# Reading a Nanobody Interface on an H-Type Lectin Domain

A glycine, with no side chain to cover its backbone, lies in a loop of the target, a bacterial H-type lectin domain protein. The site around it includes strands bearing valine, threonine and leucine, and the binder facing it is a nanobody. All structures and binding outcomes here come from computation, not experiment.

Target sequence: MQYVTPFTSAARTTTGNSGDLSNKQHRGLHLVIDATAATSTPSVVFTIQGKDPVSGQYYTILASAAITGVSTTVLRVYPALTAAANATANDVLPQTWRVLATHGNANSLTYSVSACLIN

Starting nanobody: EVQLVESGGGVVQPGGSLRLSCAASGSTYGILVMYWYRQAAGIERELIATILNGRPLYYVDSVKGRFTISRDNSENTMYLQMNSLRAEDTGLYYCAALDTNKPSDADYWGQGTLVTVSS

Co-folded model of the target and the binder:
Amino acid sequence: MQYVTPFTSAARTTTGNSGDLSNKQHRGLHLVIDATAATSTPSVVFTIQGKDPVSGQYYTILASAAITGVSTTVLRVYPALTAAANATANDVLPQTWRVLATHGNANSLTYSVSACLIN
Amino acid sequence: EVQLVESGGGVVQPGGSLRLSCAASGSTYGILVMYWYRQAAGIERELIATILNGRPLYYVDSVKGRFTISRDNSENTMYLQMNSLRAEDTGLYYCAALDTNKPSDADYWGQGTLVTVSS
């Protein structure tokens, strides 16, 4: 089991990403988005992306619902899950992956993102 | 490199409708998030709507319920359906996009299309 922190807790107003993360031995992940403060009404979607090693392009594996305030959201990617929009993906976690935090406006959301890679 | 071209602006009476288009060309694979902005004379540019992968994330309050952002991913074209237009909607409308499929994100902007709401 491997534990990673794509985003440490901080107040943010702009779109960003975690940078590339490695997965050498695991089939999936359990990702926790912990939003602890909001100013006005932000709108932030967290997307788990894989990376094609040949082209260098990223592709979407699973995206959350828009997070607009204080909340805790869990995303799960694992083979044989029943897929559910914004919650679970029946998929493998690729060797190179990342988390993209897309801000739909400039309102602040304070959040951390953590993940356990699951075999 | 990505180019964005807006179209569909024009003169319309109050209460009328217009549909704006933003066609993206070039290396568009990485364009996950797109925006509509508007700028009235003498005022700073205002973000009015945001879309991620075909899902609307944000509308500014002054257009909520009247404007609808959408995207046809197969045609790389974003739309803004503007209904119940008011005089205060007059302005230059820009589309913008953020390429988030690269380690370094890049912004792209269109040239704008003029919308005039007048009797």

Numbering runs sequentially along each chain, without an antibody scheme. Every change is made in the binder and compared with the baseline, the best design so far.

## Trial 1

Binder N101, in CDR3, hydrogen-bonds to the backbone of target Y58. After N to G at position 101, how does binding compare with the baseline?

Prediction: It is comparable, so N101 stays. G101 bonds to target Y58 through its own backbone, which may compensate for the missing side chain. Binder R55 loses contact with target V45.

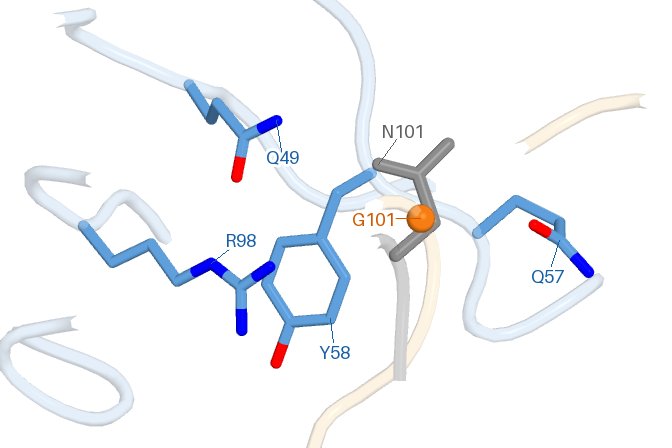
N to G at position 101, with the old side chain gray, the new residue orange, and target Q49, Q57, Y58 and R98 blue. Here and below, any dashes link polar atoms that lie close in one sampled model; the discussion ignores those that don't recur across predictions.

## Trial 2

Binder L32 (CDR1) grazes target Q49 and L100, T50 (CDR2) rests on target G104 and hydrogen-bonds to its backbone, and K102 (CDR3) brushes target Y58 and R98. Would L to D at position 32, T to V at 50 and K to Y at 102 beat the baseline?

Prediction: Probably not; the variant would fall far short. Its placement is uncertain. Valine lacks threonine's hydroxyl, a plausible cost, but any of the three changes could be responsible.

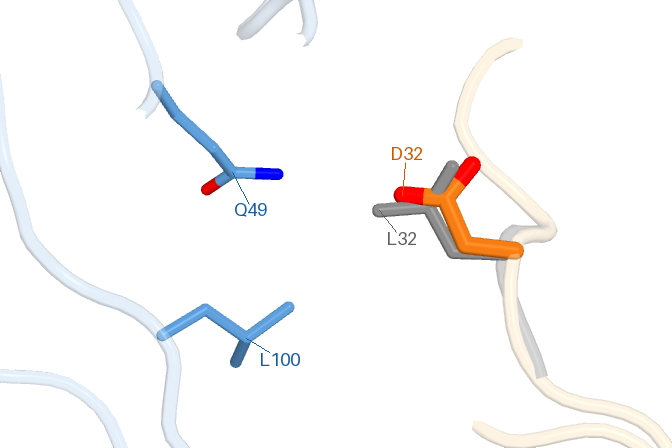
L to D at position 32, overlaid on the baseline pose beside target Q49 and L100.

## Trial 3

Binder Y35 (CDR1) lightly touches target T15 and H103, while T100 (CDR3) lies against target L100 and bonds through its backbone to target R98. How do Y to I at position 35 and T to D at 100 alter the interaction?

Prediction: It is greatly diminished, and no reliable pose emerges. A charge beside the target's nonpolar L100 may be costly, as may losing the aromatic ring.

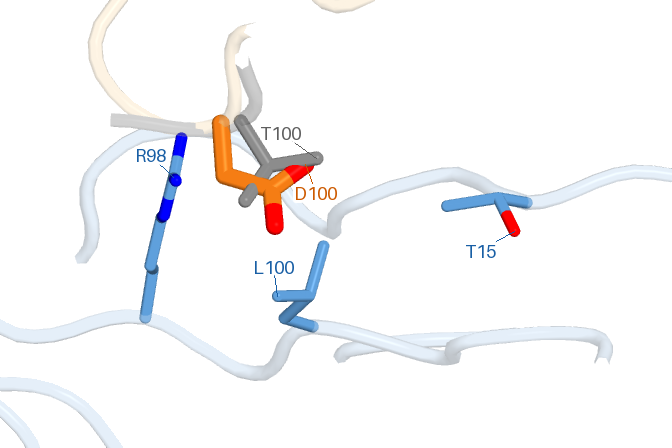
T to D at position 100, with target T15, R98 and L100.

## Trial 4

The binder's own Y58, in CDR2, leans on target G104 and N105. Would one expect Y to H at position 58 to weaken binding?

Prediction: Yes, weaker binding is expected. The new contacts are unresolved, though a more polar ring may suit this loop less well.

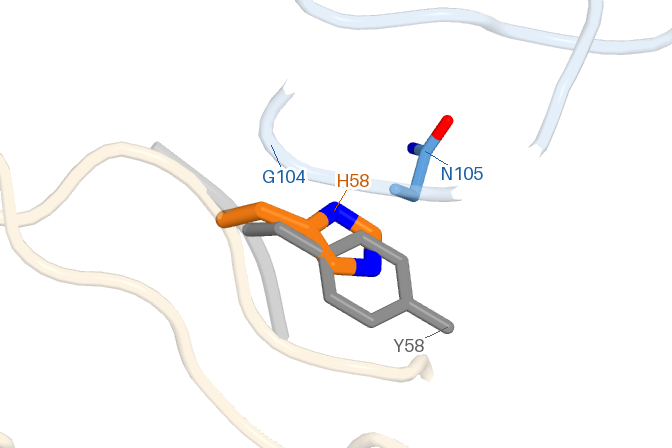
Y to H at position 58, with target G104 and N105.

## Trial 5

Binder T50 hydrogen-bonds to the backbone of target G104. T to H at position 50: keep or toss?

Prediction: Toss; computed binding worsens sharply. The binder cannot be placed with confidence, but this lone change suggests that threonine's shape and hydroxyl fit the glycine backbone in a way histidine cannot.

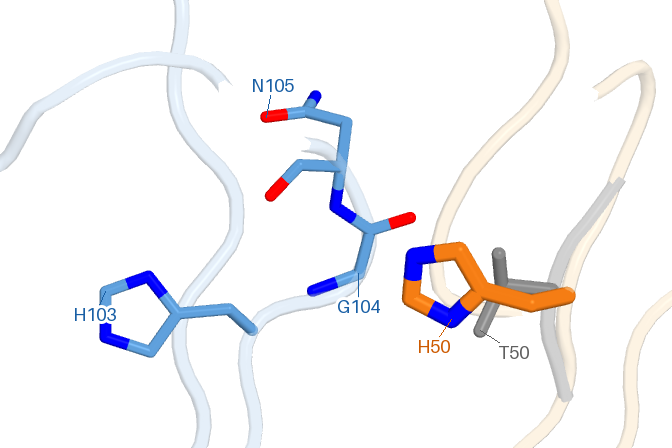
T to H at position 50, overlaid on the baseline pose beside target H103, G104 and N105.

## Trial 6

Binder Y35 skims target T15 and H103, T50 bonds to target G104, and R55 (CDR2) contacts target V45 and bonds to the target's S64 backbone. What follows from Y to L at position 35, T to Q at 50 and R to F at 55?

Prediction: Binding becomes much weaker, with no dependable pose. Glutamine may be too long for position 50, and phenylalanine cannot supply arginine's hydrogen bond.

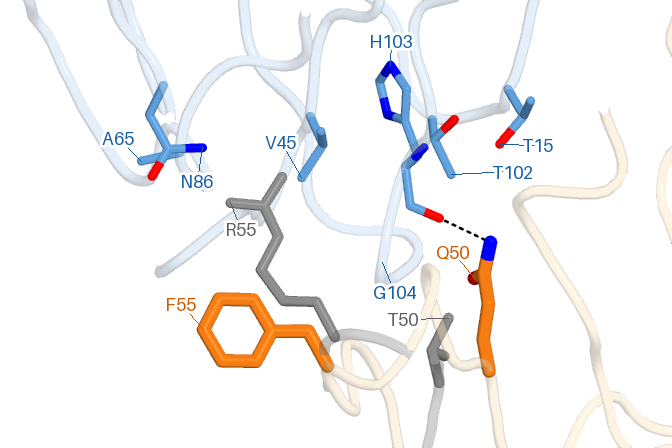
T to Q at position 50 and R to F at 55, with target residues including V45, N86 and G104.

## Trial 7

Binder Y58 lies against target G104 and N105, while A106 (CDR3) has no lasting target contact. After Y to A at position 58 and A to P at 106, how does the binder compare?

Prediction: It binds better, and both changes enter the baseline. A58 retains both contacts, so the ring appears dispensable, although binder R55 leaves target V45. P106 makes no steady contact but might stiffen CDR3. Neither change can take sole credit.

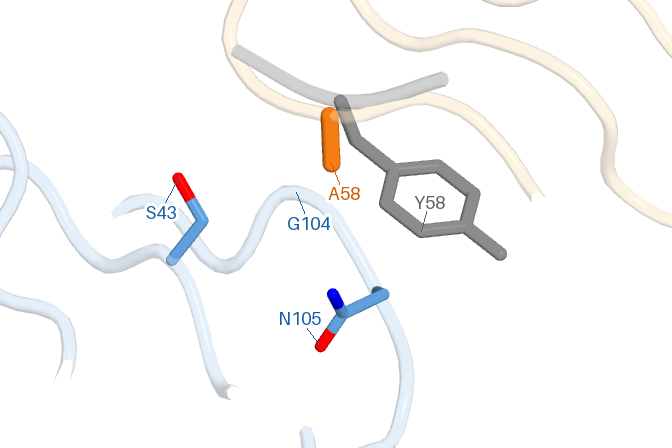
Y to A at position 58, with target S43, G104 and N105.

## Trial 8

In CDR1, binder Y29 rests on target Q57, and V33 on target T102. If built, would a variant with Y to W at position 29 and V to H at 33 beat the baseline?

Prediction: Probably not; it would trail by a wide margin. Its pose is unclear. Both replacements are bulkier and might crowd the target's strands.

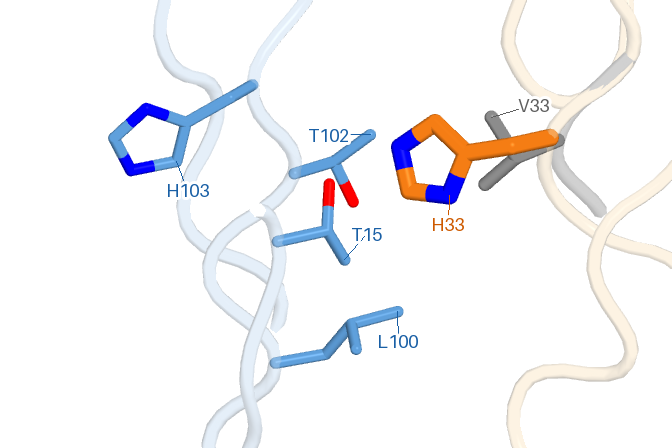
V to H at position 33, overlaid on the baseline pose beside target T15, L100, T102 and H103.

## Trial 9

Binder T100 touches target L100 and bonds through its backbone to target R98. How does T to Y at position 100 alter the interaction?

Prediction: It is diminished. Y100 keeps the backbone bond but lies against target Y58 instead of L100, suggesting that the large ring fits poorly where threonine sits.

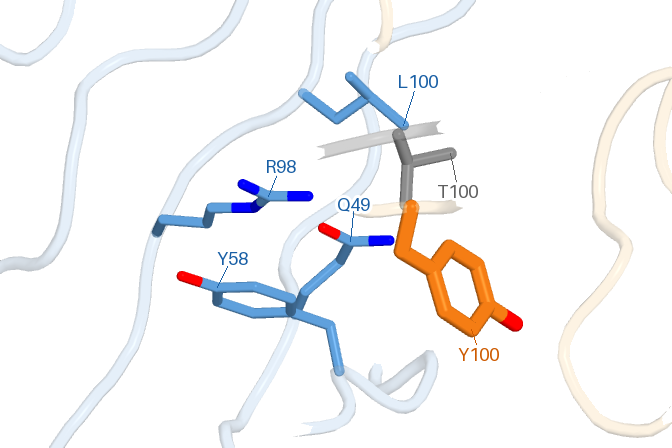
T to Y at position 100, with target Q49, Y58, R98 and L100.

## Trial 10

Binder T50 bonds to target G104, R55 now lacks a steady partner, and N101 only grazes target Y58. Should one expect weaker binding from T to S at position 50, R to H at 55 and N to F at 101?

Prediction: Yes, much weaker binding is expected, and the contacts cannot be trusted. Serine keeps the hydroxyl, so threonine's methyl group may matter too, unless the other changes cause the loss.

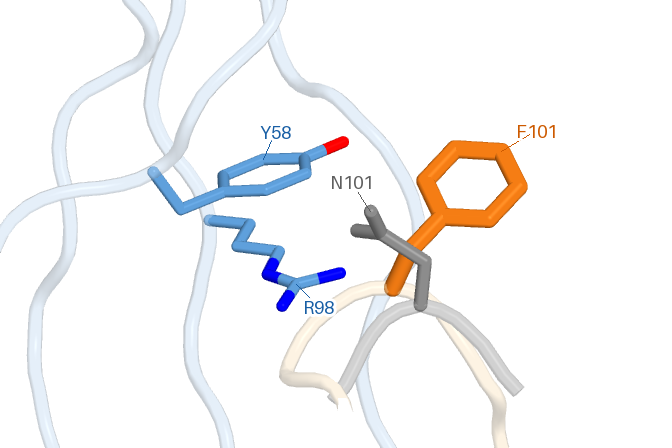
N to F at position 101, with target Y58 and R98.

## Trial 11

In CDR2, binder T50 holds target G104, L52 covers target V45 and T102, and R55 has no stable contact. T to N at position 50, L to M at 52 and R to L at 55: keep or toss?

Prediction: Toss; modelled binding worsens, without a settled pose. Asparagine may miss threonine's bonding geometry, and flexible methionine may fit less snugly than leucine.

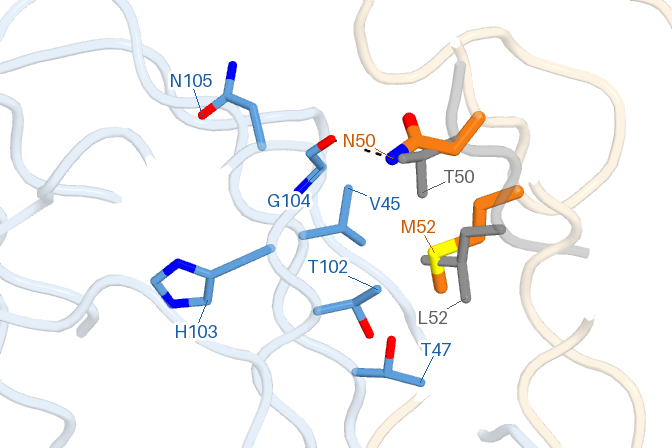
L to M at position 52 and T to N at 50, with target residues including V45, T102 and G104.

## Trial 12

Binder Y29 contacts target Q57. In CDR3, L98 sits against target T15, and P103 brushes target N17. What is the consequence of Y to L at position 29, L to T at 98 and P to R at 103?

Prediction: Binding becomes far weaker. No clear arrangement emerges to show why, though the shorter T98 might lose its reach to target T15.

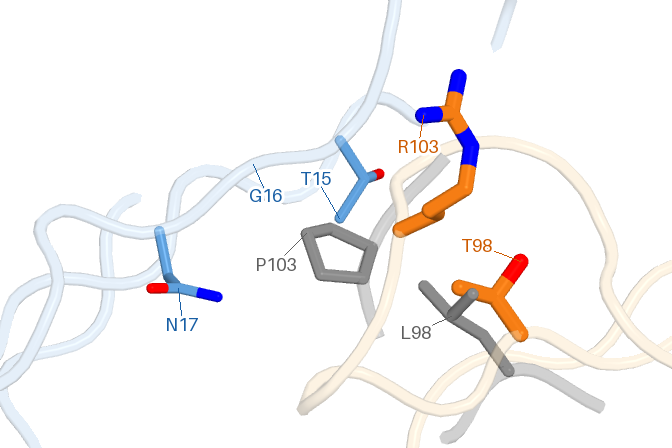
P to R at position 103 and L to T at 98, with target T15, G16 and N17.

## Trial 13

Binder P103 makes only glancing contact with target N17. Following P to G at position 103, how does the binder compare with the baseline?

Prediction: It binds far better and becomes the baseline. G103 has no steady target contact, but neighbouring S104 now meets target T14, while binder T100 loses its backbone bond to target R98. Glycine's flexibility probably lets CDR3 settle differently.

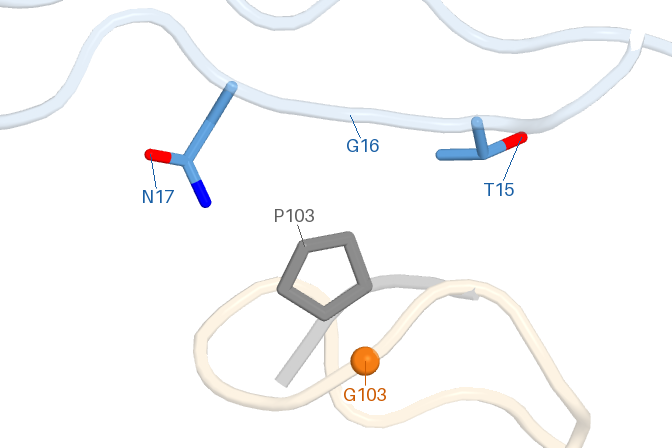
P to G at position 103, with target T15, G16 and N17.

## Trial 14

Binder Y35 just reaches target T15. Would Y to N at position 35 outdo the baseline?

Prediction: Probably not; it would fall far short. N35 has no lasting target contact, and binder T100 regains its backbone bond to target R98. These contacts do not explain so large a loss; perhaps the ring supports the binder's own loops.

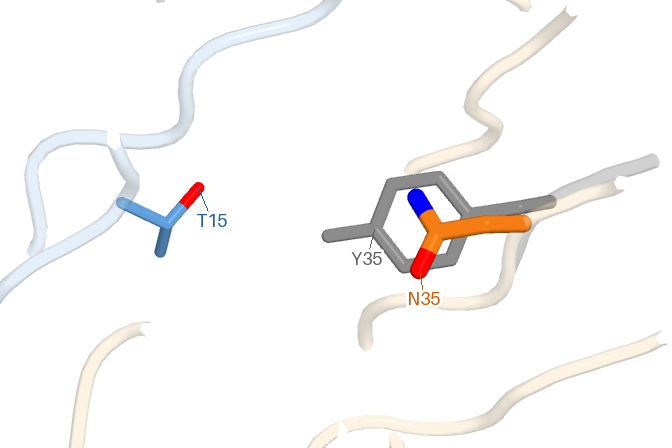
Y to N at position 35, with target T15.

## Trial 15

Binder T50 bonds to target G104, and binder S104 rests on target T14. How do T to R at position 50 and S to N at 104 affect the interaction?

Prediction: It is severely diminished, leaving the pose in doubt. Arginine is probably too large to sit against the glycine, though the CDR3 change may contribute.

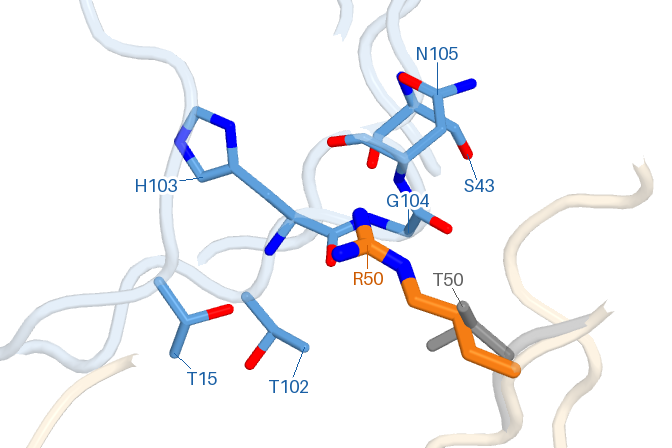
T to R at position 50, overlaid on the baseline pose beside target residues including T102, H103 and G104.

## Trial 16

Binder L32 skims target Q49 and L100, while L52 covers target V45 and T102. Would one anticipate weaker binding after L to W at position 32 and L to Y at 52?

Prediction: Yes, far weaker binding is anticipated. W32 meets target Y59 and T60, and Y52 keeps leucine's contacts while adding a hydrogen bond to target T47. However, the pose shifts: binder L98 leaves target T15, and T100 trades its bonds to target N17 and R98 for a backbone bond to R98. The larger rings seem to gain contacts at CDR3's expense.

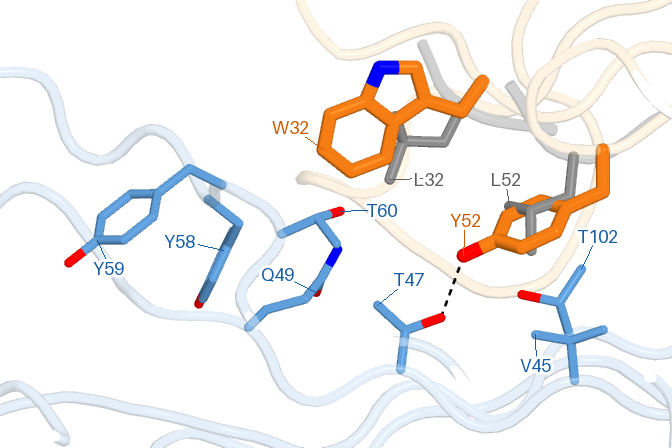
L to Y at position 52 and L to W at 32, with target residues including V45, T47, Y59 and T60.

## Trial 17

Binder L52 lies on target V45 and T102, while N101 now touches target Y58 and hydrogen-bonds to target R98. L to Q at position 52 and N to W at 101: keep or toss?

Prediction: Toss; computed binding drops steeply, and no trustworthy pose results. Glutamine may be too polar for this patch, and tryptophan may forfeit the bond to arginine.

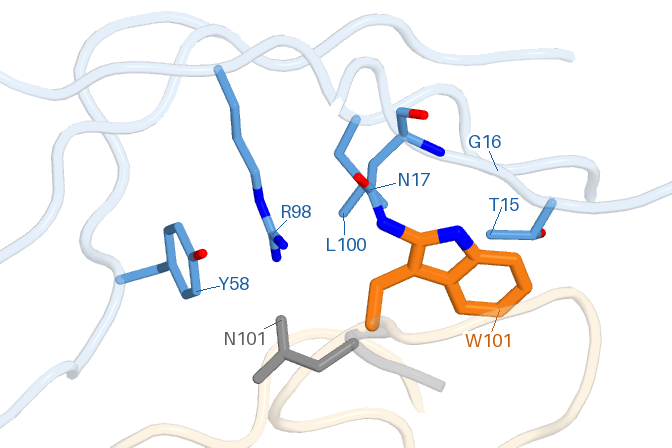
N to W at position 101, with target residues including N17, Y58 and R98.

## Trial 18

Binder Y29 touches and hydrogen-bonds to target Q57. In CDR2, G54 has no steady contact, while L57 covers target V45, T102 and G104 and bonds through its backbone to target S43. What do Y to R at position 29, G to N at 54 and L to I at 57 do to binding?

Prediction: Binding becomes stronger, and all three changes are kept. R29 touches target Q57 without the hydrogen bond, N54 has no steady partner, and I57 preserves leucine's contacts. Binder R55 returns to target V45, while A58 leaves target N105. CDR2 may sit more favorably, but no single change can be credited.

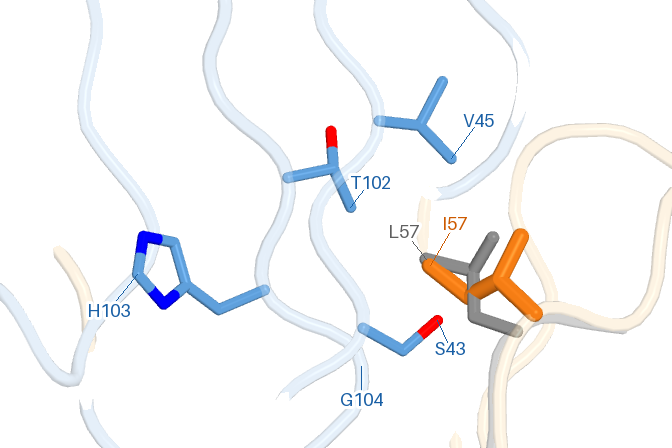
L to I at position 57, with target S43, V45, T102, H103 and G104.

## What the target wants

The best design overall, predicted to bind far better than the start, carries R29, N54, I57, A58, G103 and P106.

Final sequence: EVQLVESGGGVVQPGGSLRLSCAASGSTRGILVMYWYRQAAGIERELIATILNNRPIAYVDSVKGRFTISRDNSENTMYLQMNSLRAEDTGLYYCAALDTNKGSDPDYWGQGTLVTVSS

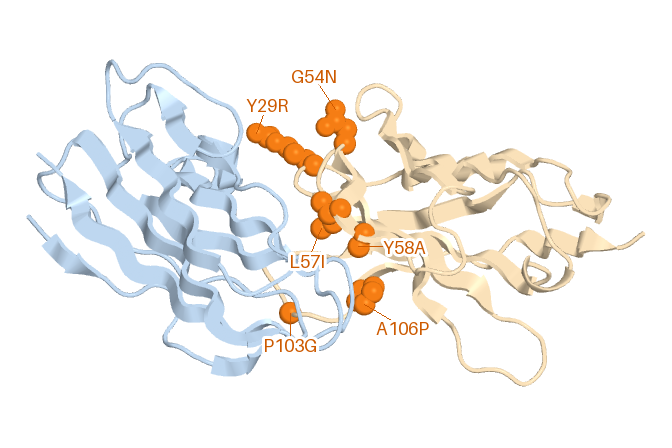
The final complex, with the target pale blue, the binder pale orange, and side chains that differ from the start as orange spheres.

The predictions favor threonine at binder position 50, bonded to the backbone of target G104. Every variant replacing it fares worse, although only histidine is tested alone. Around it, the confidently modelled interface uses aliphatic side chains: binder V33, L52, I57 and A58 cover the patch formed by target V45, T102 and G104. Binder R55 adds bonds to target S64 and N86, and R29 meets target Q57.

In CDR3, the favored design sets L98 against target T15 and uses small polar residues elsewhere: T100 at target N17 and L100, N101 at target Y58 and R98, and S104 at target T14. The predictions also favor glycine at binder position 103 and tyrosine at 35, despite little direct contact.

They argue against histidine at 50 or 58, asparagine at 35 and tyrosine at 100. Less certainly, since these come in combination, they discourage bulky rings at 32, 33, 52 and 101, and glutamine at 52.